A minibinder for a phosphopantetheine-binding protein, mutation by mutation

The target is a phosphopantetheine-binding protein from Pseudomonadota: MSDPLTLARMRADIARQLGEAPEDIGDDDDLMDLGLDSMRVLGLVMKWGESGLPLEFSHLAEHTTLAGWWRVVQDLQQKIA

The starting binder is a helical protein of 66 residues: PTDEELLFAALHQAARDVKAGRISLDDAVRDIMRDQRFVRGLAAEYGSDRVRHQLLQIVRVLIARQ

This is the structural model for those sequences.
């Protein structure tokens, strides 16, 4: 069974893409305003889906915050659990 | 321009070309997979099929947003 993706890991991965510390990525911050462009999002979709999570770019495109993305991931992880 | 900027431009051009009927969606994504260094890097790391699937979804979203 693959390890589930966690909010902490998502925060760390986003922070790394932006060159920021994880502590600087707020749950409700607008990630696009922080500089997370579509190409970096594609990289995250690829990375986060490595364990079999059926994450697609379109799942994230409707949300602009870490909290929104975490909810999507939680829902997807429940479906494959 | 960076590899990311080149891919961004290619995806938007693909969306315009597909919407206009100048190229099929499948052919547009095949050309991006061949031509774009950023995509080849992702394909080498994560597998071509997974990357192709995501590119198809991205172009579809861009078409809808035009």
């Amino acid at each position: 069974m693959s390890d589930p993706l966690t909010l902490a890991r998502m925060r760390a991965d986003i922070a790394r893409q932006l060159g920021e510390a994880p502590e600087d990525i707020g749950d409700d911050d607008d990630l696009m305003d922080l500089g997370l462009d579509s190409m970096r999002v594609l990289g995250l979709v690829m990375k986060w889906g490595e364990s079999g999570l059926p994450l697609e770019f379109s799942h994230l495109a409707e949300h602009t915050t870490l909290a929104g993305w975490w909810r999507v991931v939680q829902d997807l992880q429940q479906k494959i659990a | 321009p960076t590899d990311e900027e080149l891919l961004f431009a290619a995806l938007h051009q693909a969306a315009r070309d597909v919407k206009a009927g100048r190229i099929s969606l499948d052919d547009a994504v095949r050309d991006i997979m061949r031509d774009q260094r950023f995509v080849r890097g992702l394909a080498a790391e994560y597998g071509s099929d997974r990357v192709r699937h995501q590119l198809l979804q991205i172009v579809r979203v861009l078409i809808a947003r035009q």

The site is mostly helical, with a nonpolar patch formed by target M39, L42, V45, M46 and F57. Binder helix 1 meets target M39, helix 3 runs from there to target E50, and helix 4 covers the patch and reaches the target loop at L55 and E56. All structures and binding effects here are model predictions, not experimental findings. Each variant is made from, and compared with, the best design so far, called the parent sequence.

Introduce F to E at position 8 and L to V at position 11, and what you get is an improvement in predicted binding. Binder F8 only grazes target M39, whereas E8 packs against it, despite the like charge of target D37 nearby. The shorter V11 draws back from that methionine. Elsewhere, binder Q57 gains a hydrogen bond to target S58, and binder I58 reaches target M39 as binder F38 leaves it. Neither mutation can be credited alone, and both enter the parent sequence.

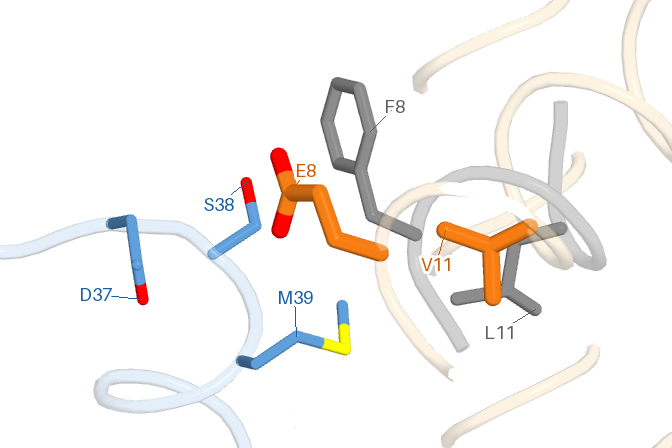
F to E at position 8 and L to V at position 11, with old side chains gray, new ones orange, and target D37, S38 and M39 blue. The close-ups each come from a single predicted structure, whose polar contacts are dashed; a bond that most other predictions lack is treated as absent in the text.

The variant with Q to H at position 57 is set against the parent sequence, and its predicted binding is inferior. Binder Q57 hydrogen-bonds to target S58, and a shorter, stiffer histidine may be unable to do the same. The variant cannot be placed reliably, so that remains a guess. The glutamine stays.

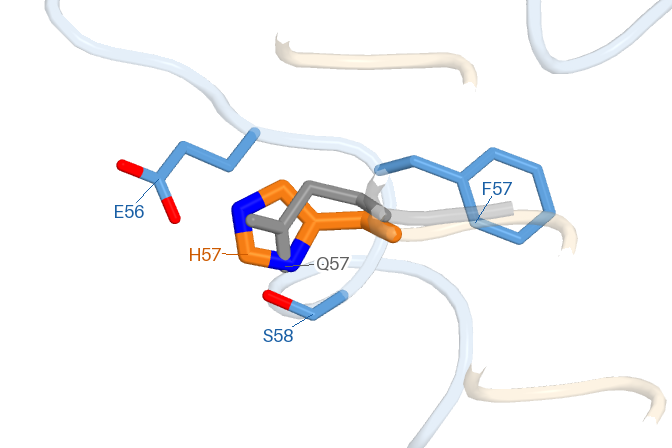
Q to H at position 57, beside target E56, F57 and S58.

The binder is changed by Q to M at position 57, and what follows is impaired binding in the model. Methionine has similar reach but no amide, and it merely brushes target E56 in place of bonding to target S58. Binder H53 and Q54 also stop packing against target E56. The polar tip seems to matter, and the parent sequence stands.

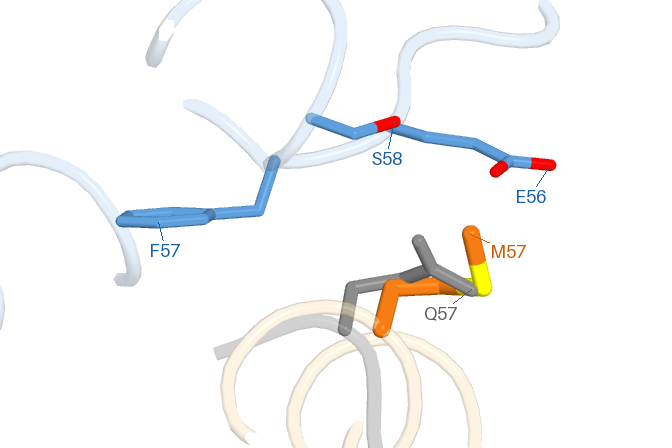
Q to M at position 57, with target E56, F57 and S58.

As a variant of the parent sequence, R to M at position 50 with V to W at position 61 is predicted to be a weaker binder. Binder M50 still lies against target M46 but cannot make arginine's hydrogen bond to its backbone. Binder W61 covers target F57 and A61, as valine does, and the bond from binder Q57 to target S58 disappears. The lost hydrogen bonds are a plausible cause, though the two mutations cannot be separated. Neither is kept.

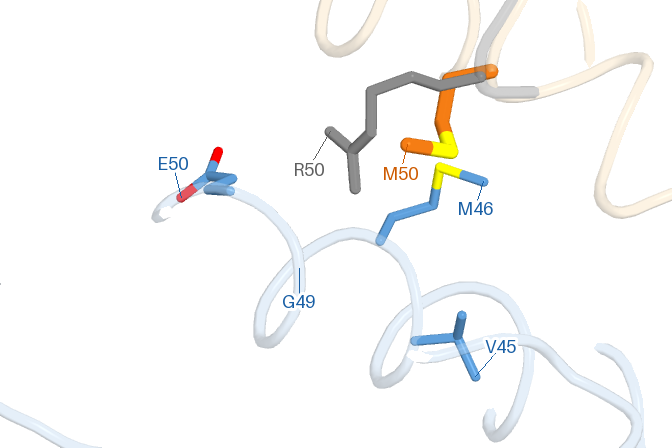
R to M at position 50, near target V45, M46, G49 and E50.

Introduce Y to D at position 46 and R to T at position 50, and you get a steep decline in predicted binding. In the parent sequence, Y46 lies across target M46, K47 and E50, while R50 bonds to the backbone of target M46. The variant has no trustworthy bound structure, but both replacements are probably too short for those jobs, and aspartate may repel target E50. Both are dropped.

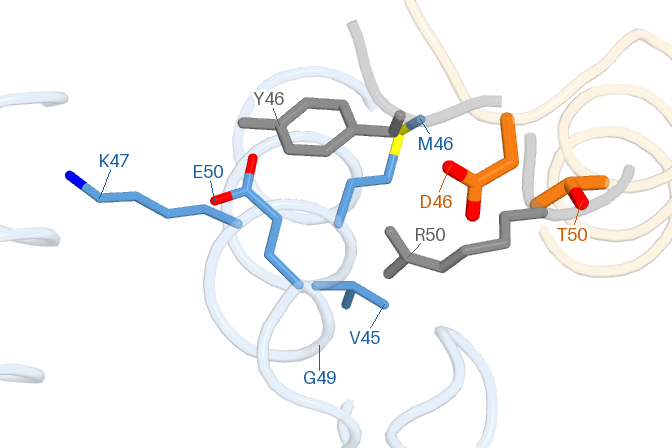
Y to D at position 46 and R to T at position 50, with target M46, K47 and E50.

Set the variant with E to K at position 8 against the parent sequence, and its predicted binding is about the same. Lysine removes the like-charge pairing with target D37, and binder E4 gains a salt bridge to target R40. However, K8 hardly reaches target M39, and binder Q57 loses its bond to target S58. These effects may cancel, and E8 stays.

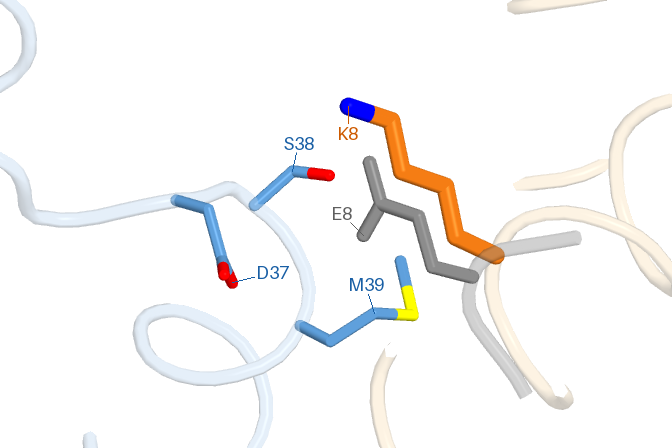
E to K at position 8, beside target D37, S38 and M39.

The binder is changed by E to N at position 8, with no net effect on modelled binding. The neutral asparagine only skims target M39, and binder Q57 again lets go of target S58. Binder E4 pairs with target R40 but also sits near the acidic target D37. Charge alone at position 8 does not appear decisive, and the parent sequence is retained.

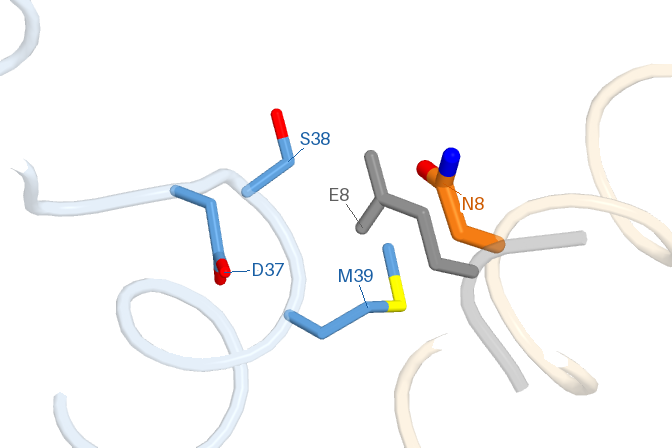
E to N at position 8, with target D37, S38 and M39.

The variant carrying E to D at position 8 and I to R at position 58 is predicted to be a far weaker binder. Binder I58 sits among target M39, L42 and F57, an oily setting where a charge should be costly to bury. Aspartate may also shorten position 8's reach to target M39. With no dependable bound structure and two mutations at once, the blame is uncertain. Neither carries forward.

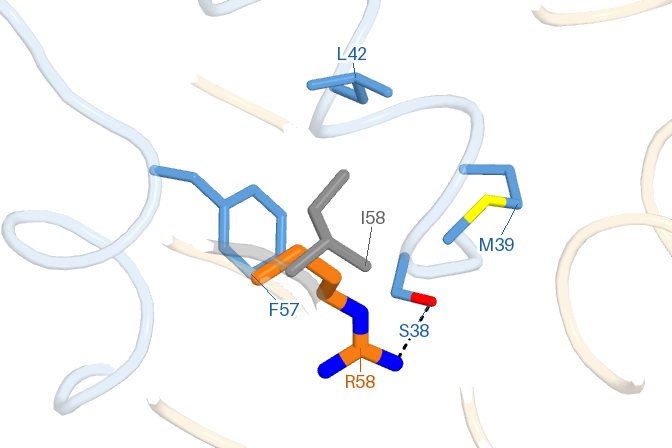
I to R at position 58, among target S38, M39, L42 and F57.

Introduce V to E at position 61 and what you get is no real shift in predicted binding. Binder V61 rests on target F57 and A61, whereas glutamate makes only glancing contact with target S58. Binder Q57 loses its bond to that serine, and binder F38 replaces I58 against target M39. The contacts do not explain why this costs so little. Valine stays.

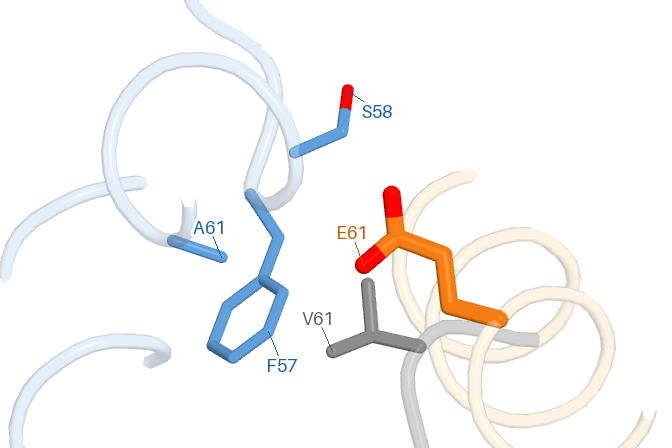
V to E at position 61, near target F57, S58 and A61.

The variant with Q to Y at position 54 is set against the parent sequence, and its predicted binding is far inferior. Binder Q54 packs against target L42, V45, M46 and E56 while hydrogen-bonding to the backbone of target L55 and F57. The model finds no convincing placement with tyrosine, whose ring probably neither fits this space nor reproduces those bonds. It is discarded.

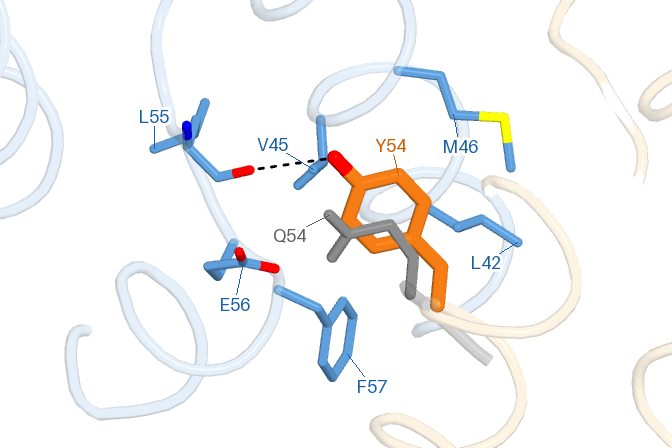
Q to Y at position 54, among target L42, V45, M46, L55, E56 and F57.

The binder is changed by Q to K at position 57, and predicted binding suffers. Lysine might look like a partner for target E56, but no reliable arrangement emerges to show such a pair. It may be a poor substitute for the neutral amide that bonds to target S58. The parent sequence is unchanged.

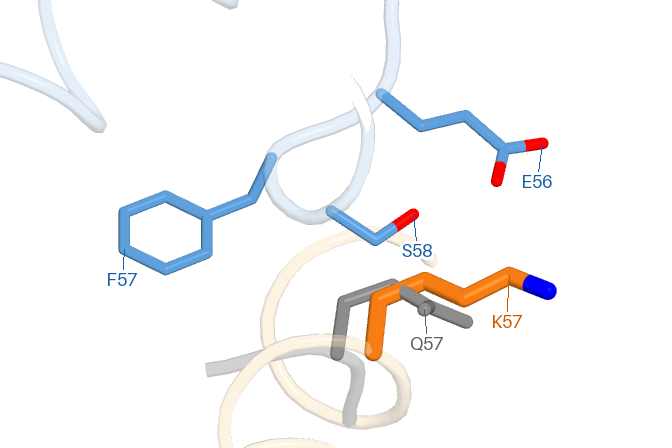
Q to K at position 57, beside target E56, F57 and S58.

As a variant of the parent sequence, Q to L at position 57 is expected to bind more weakly. Leucine packs against target E56 but cannot hydrogen-bond to target S58, and binder H53 and Q54 lose their hold on target E56. As with methionine, nonpolar contact seems a poor trade for the amide, so Q57 remains.

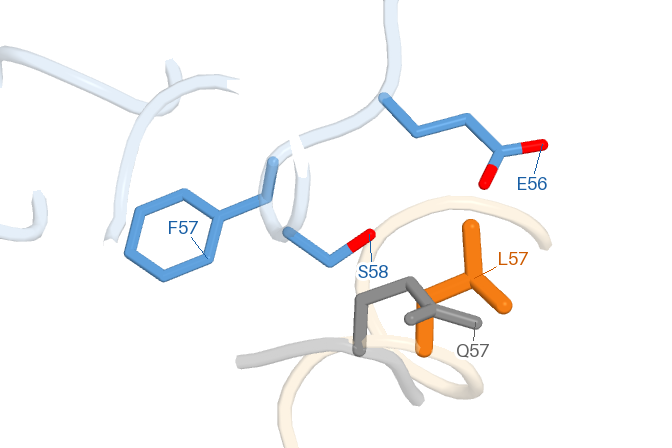
Q to L at position 57, with target E56, F57 and S58.

Introduce Q to L at position 54 and you get a decline in computed binding. Leucine preserves the packing against target L42, V45 and M46 but gives up the bonds to the backbone of target L55 and F57. Binder R50 and Q57 make new polar contacts with the target loop, apparently too little to compensate. The retained packing may be why leucine costs less than tyrosine, but it is not kept.

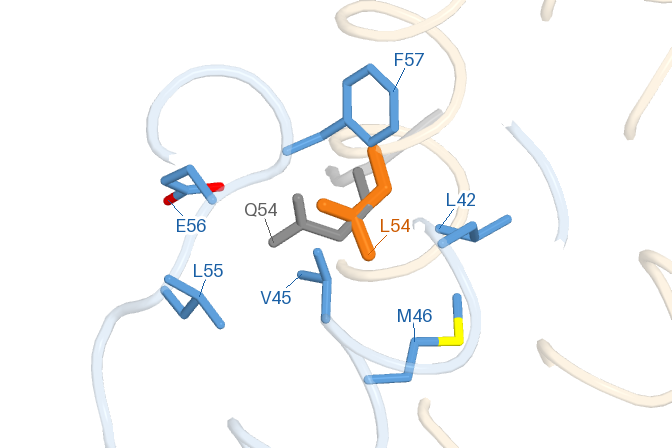
Q to L at position 54, among target L42, V45, M46, L55, E56 and F57.

Set against the parent sequence, the variant with E to R at position 4 is superior in predicted binding. Binder E4 scarcely meets target M39, whereas arginine forms a salt bridge with target D37 and lies along target M39 and R40. The charge pair and extra packing seem to outweigh the like charge of target R40. R4 joins the parent sequence.

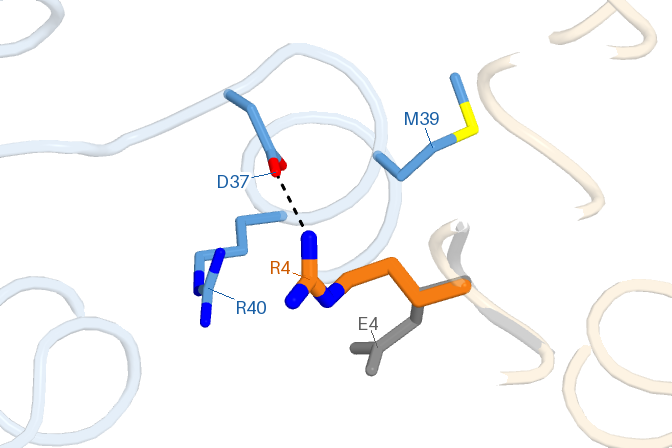
E to R at position 4, with target D37, M39 and R40.

The binder is changed by Y to E at position 46, and what follows is a loss of predicted affinity. Glutamate still touches target M46 and E50, but it loses target K47 and puts a negative charge beside target E50. Binder V51 also comes away from target M46. A broad, neutral ring seems better suited to this surface, and tyrosine stays.

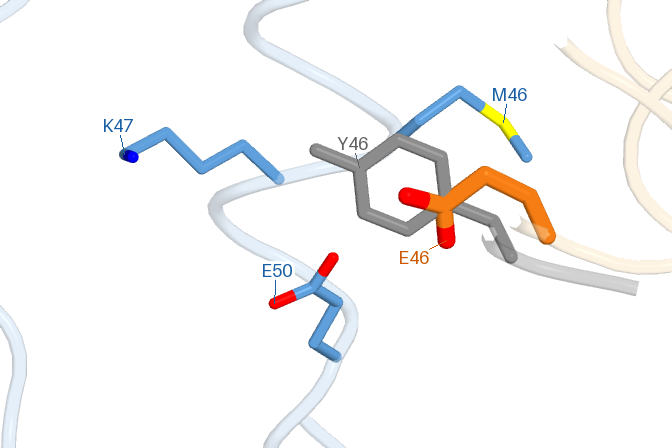
Y to E at position 46, against target M46, K47 and E50.

With F to W at position 38 and R to V at position 65, the variant is predicted to be a much weaker binder. Either ring at position 38 only grazes target M39, and valine loses arginine's faint contact with target A61. Such small changes do not explain so large a drop. Crowding within the binder or valine's poor helix propensity could contribute. Both mutations are left behind.

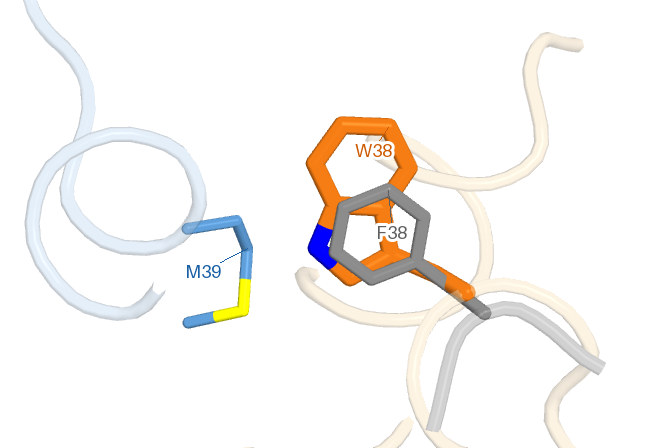
F to W at position 38, near target M39.

Introduce L to A at position 7 and what you get is a large improvement in predicted binding. Alanine packs against target M39, as leucine does, and the gains appear next door: binder E8 now packs against target D37 and hydrogen-bonds to the side chain and backbone of target S38. Binder I58 loses contact with target M39. The smaller side chain plausibly lets helix 1 settle closer, and A7 enters the parent sequence.

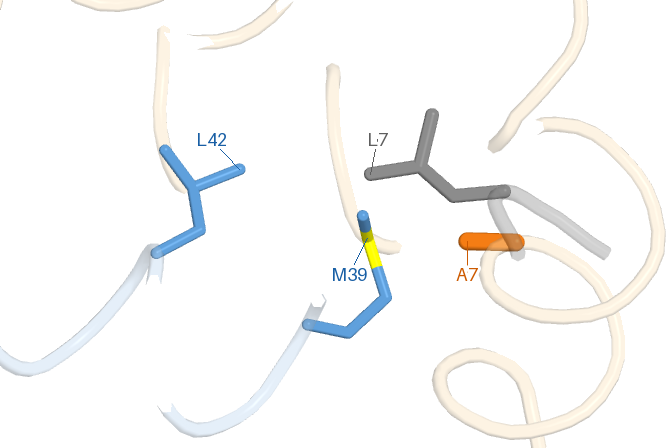
L to A at position 7, with target M39 and L42.

The variant with L to I at position 42 is set against the parent sequence, and its predicted binding is essentially indistinguishable. Both isomers rest on the target's own L42, so the change in branching seems tolerated, although binder E8 no longer packs against target M39. Leucine is retained.

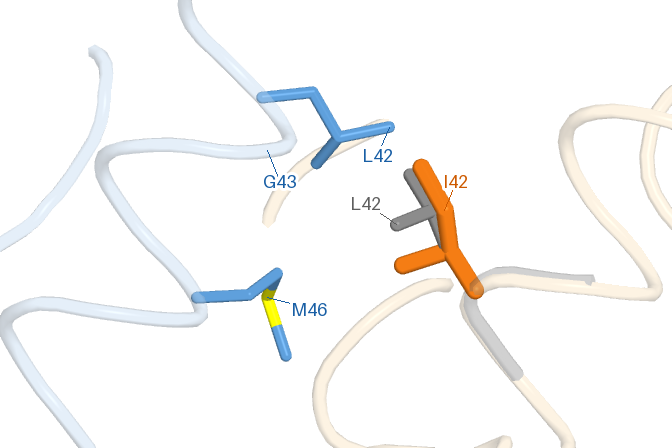
L to I at binder position 42, beside target L42, G43 and M46.

The best design overall carries R4, A7, E8 and V11, and is predicted to bind far better than the start, with a confidently modelled interface: PTDRELAEAAVHQAARDVKAGRISLDDAVRDIMRDQRFVRGLAAEYGSDRVRHQLLQIVRVLIARQ

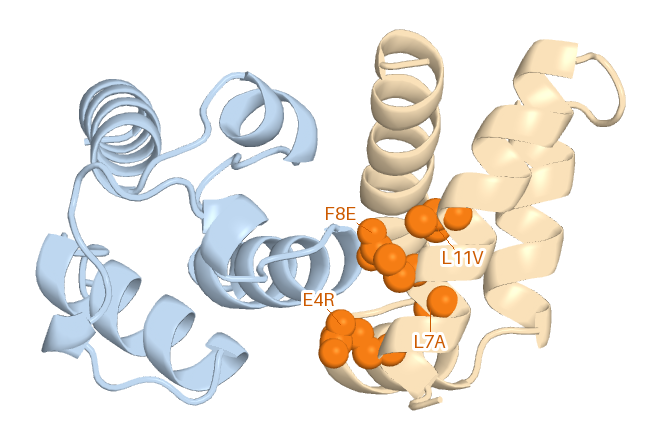
The whole final complex, with the target pale blue, the binder pale orange, and side chains that differ from the start as orange spheres.

For this target, the predictions favor nonpolar cover over the central patch with well-placed polar groups at both ends. On binder helix 1, that means arginine at position 4 to pair with target D37 and a small side chain at position 7 against target M39. Binder E8 then bonds to target S38 and the backbone of target M39. Its interchangeability with lysine and asparagine is seen only before R4 and A7 are present, and binder V11 is never tested alone.

On binder helix 4, the predictions favor glutamine at both 54 and 57, whose amides engage the target from E56 to S58 in the final design. Every replacement tried at either position lowers predicted binding. A broad aromatic side chain suits binder position 46. Arginine at 50 and a nonpolar residue at 58 also look useful, though that evidence comes from paired mutations. There is some latitude at binder positions 42 and 61, which accept isoleucine and glutamate respectively.

The predictions argue against leucine's bulk at binder position 7, an acid at 46, a large ring at 54, losing either glutamine's amide, combining tryptophan at 38 with valine at 65, and probably burying a charge at 58.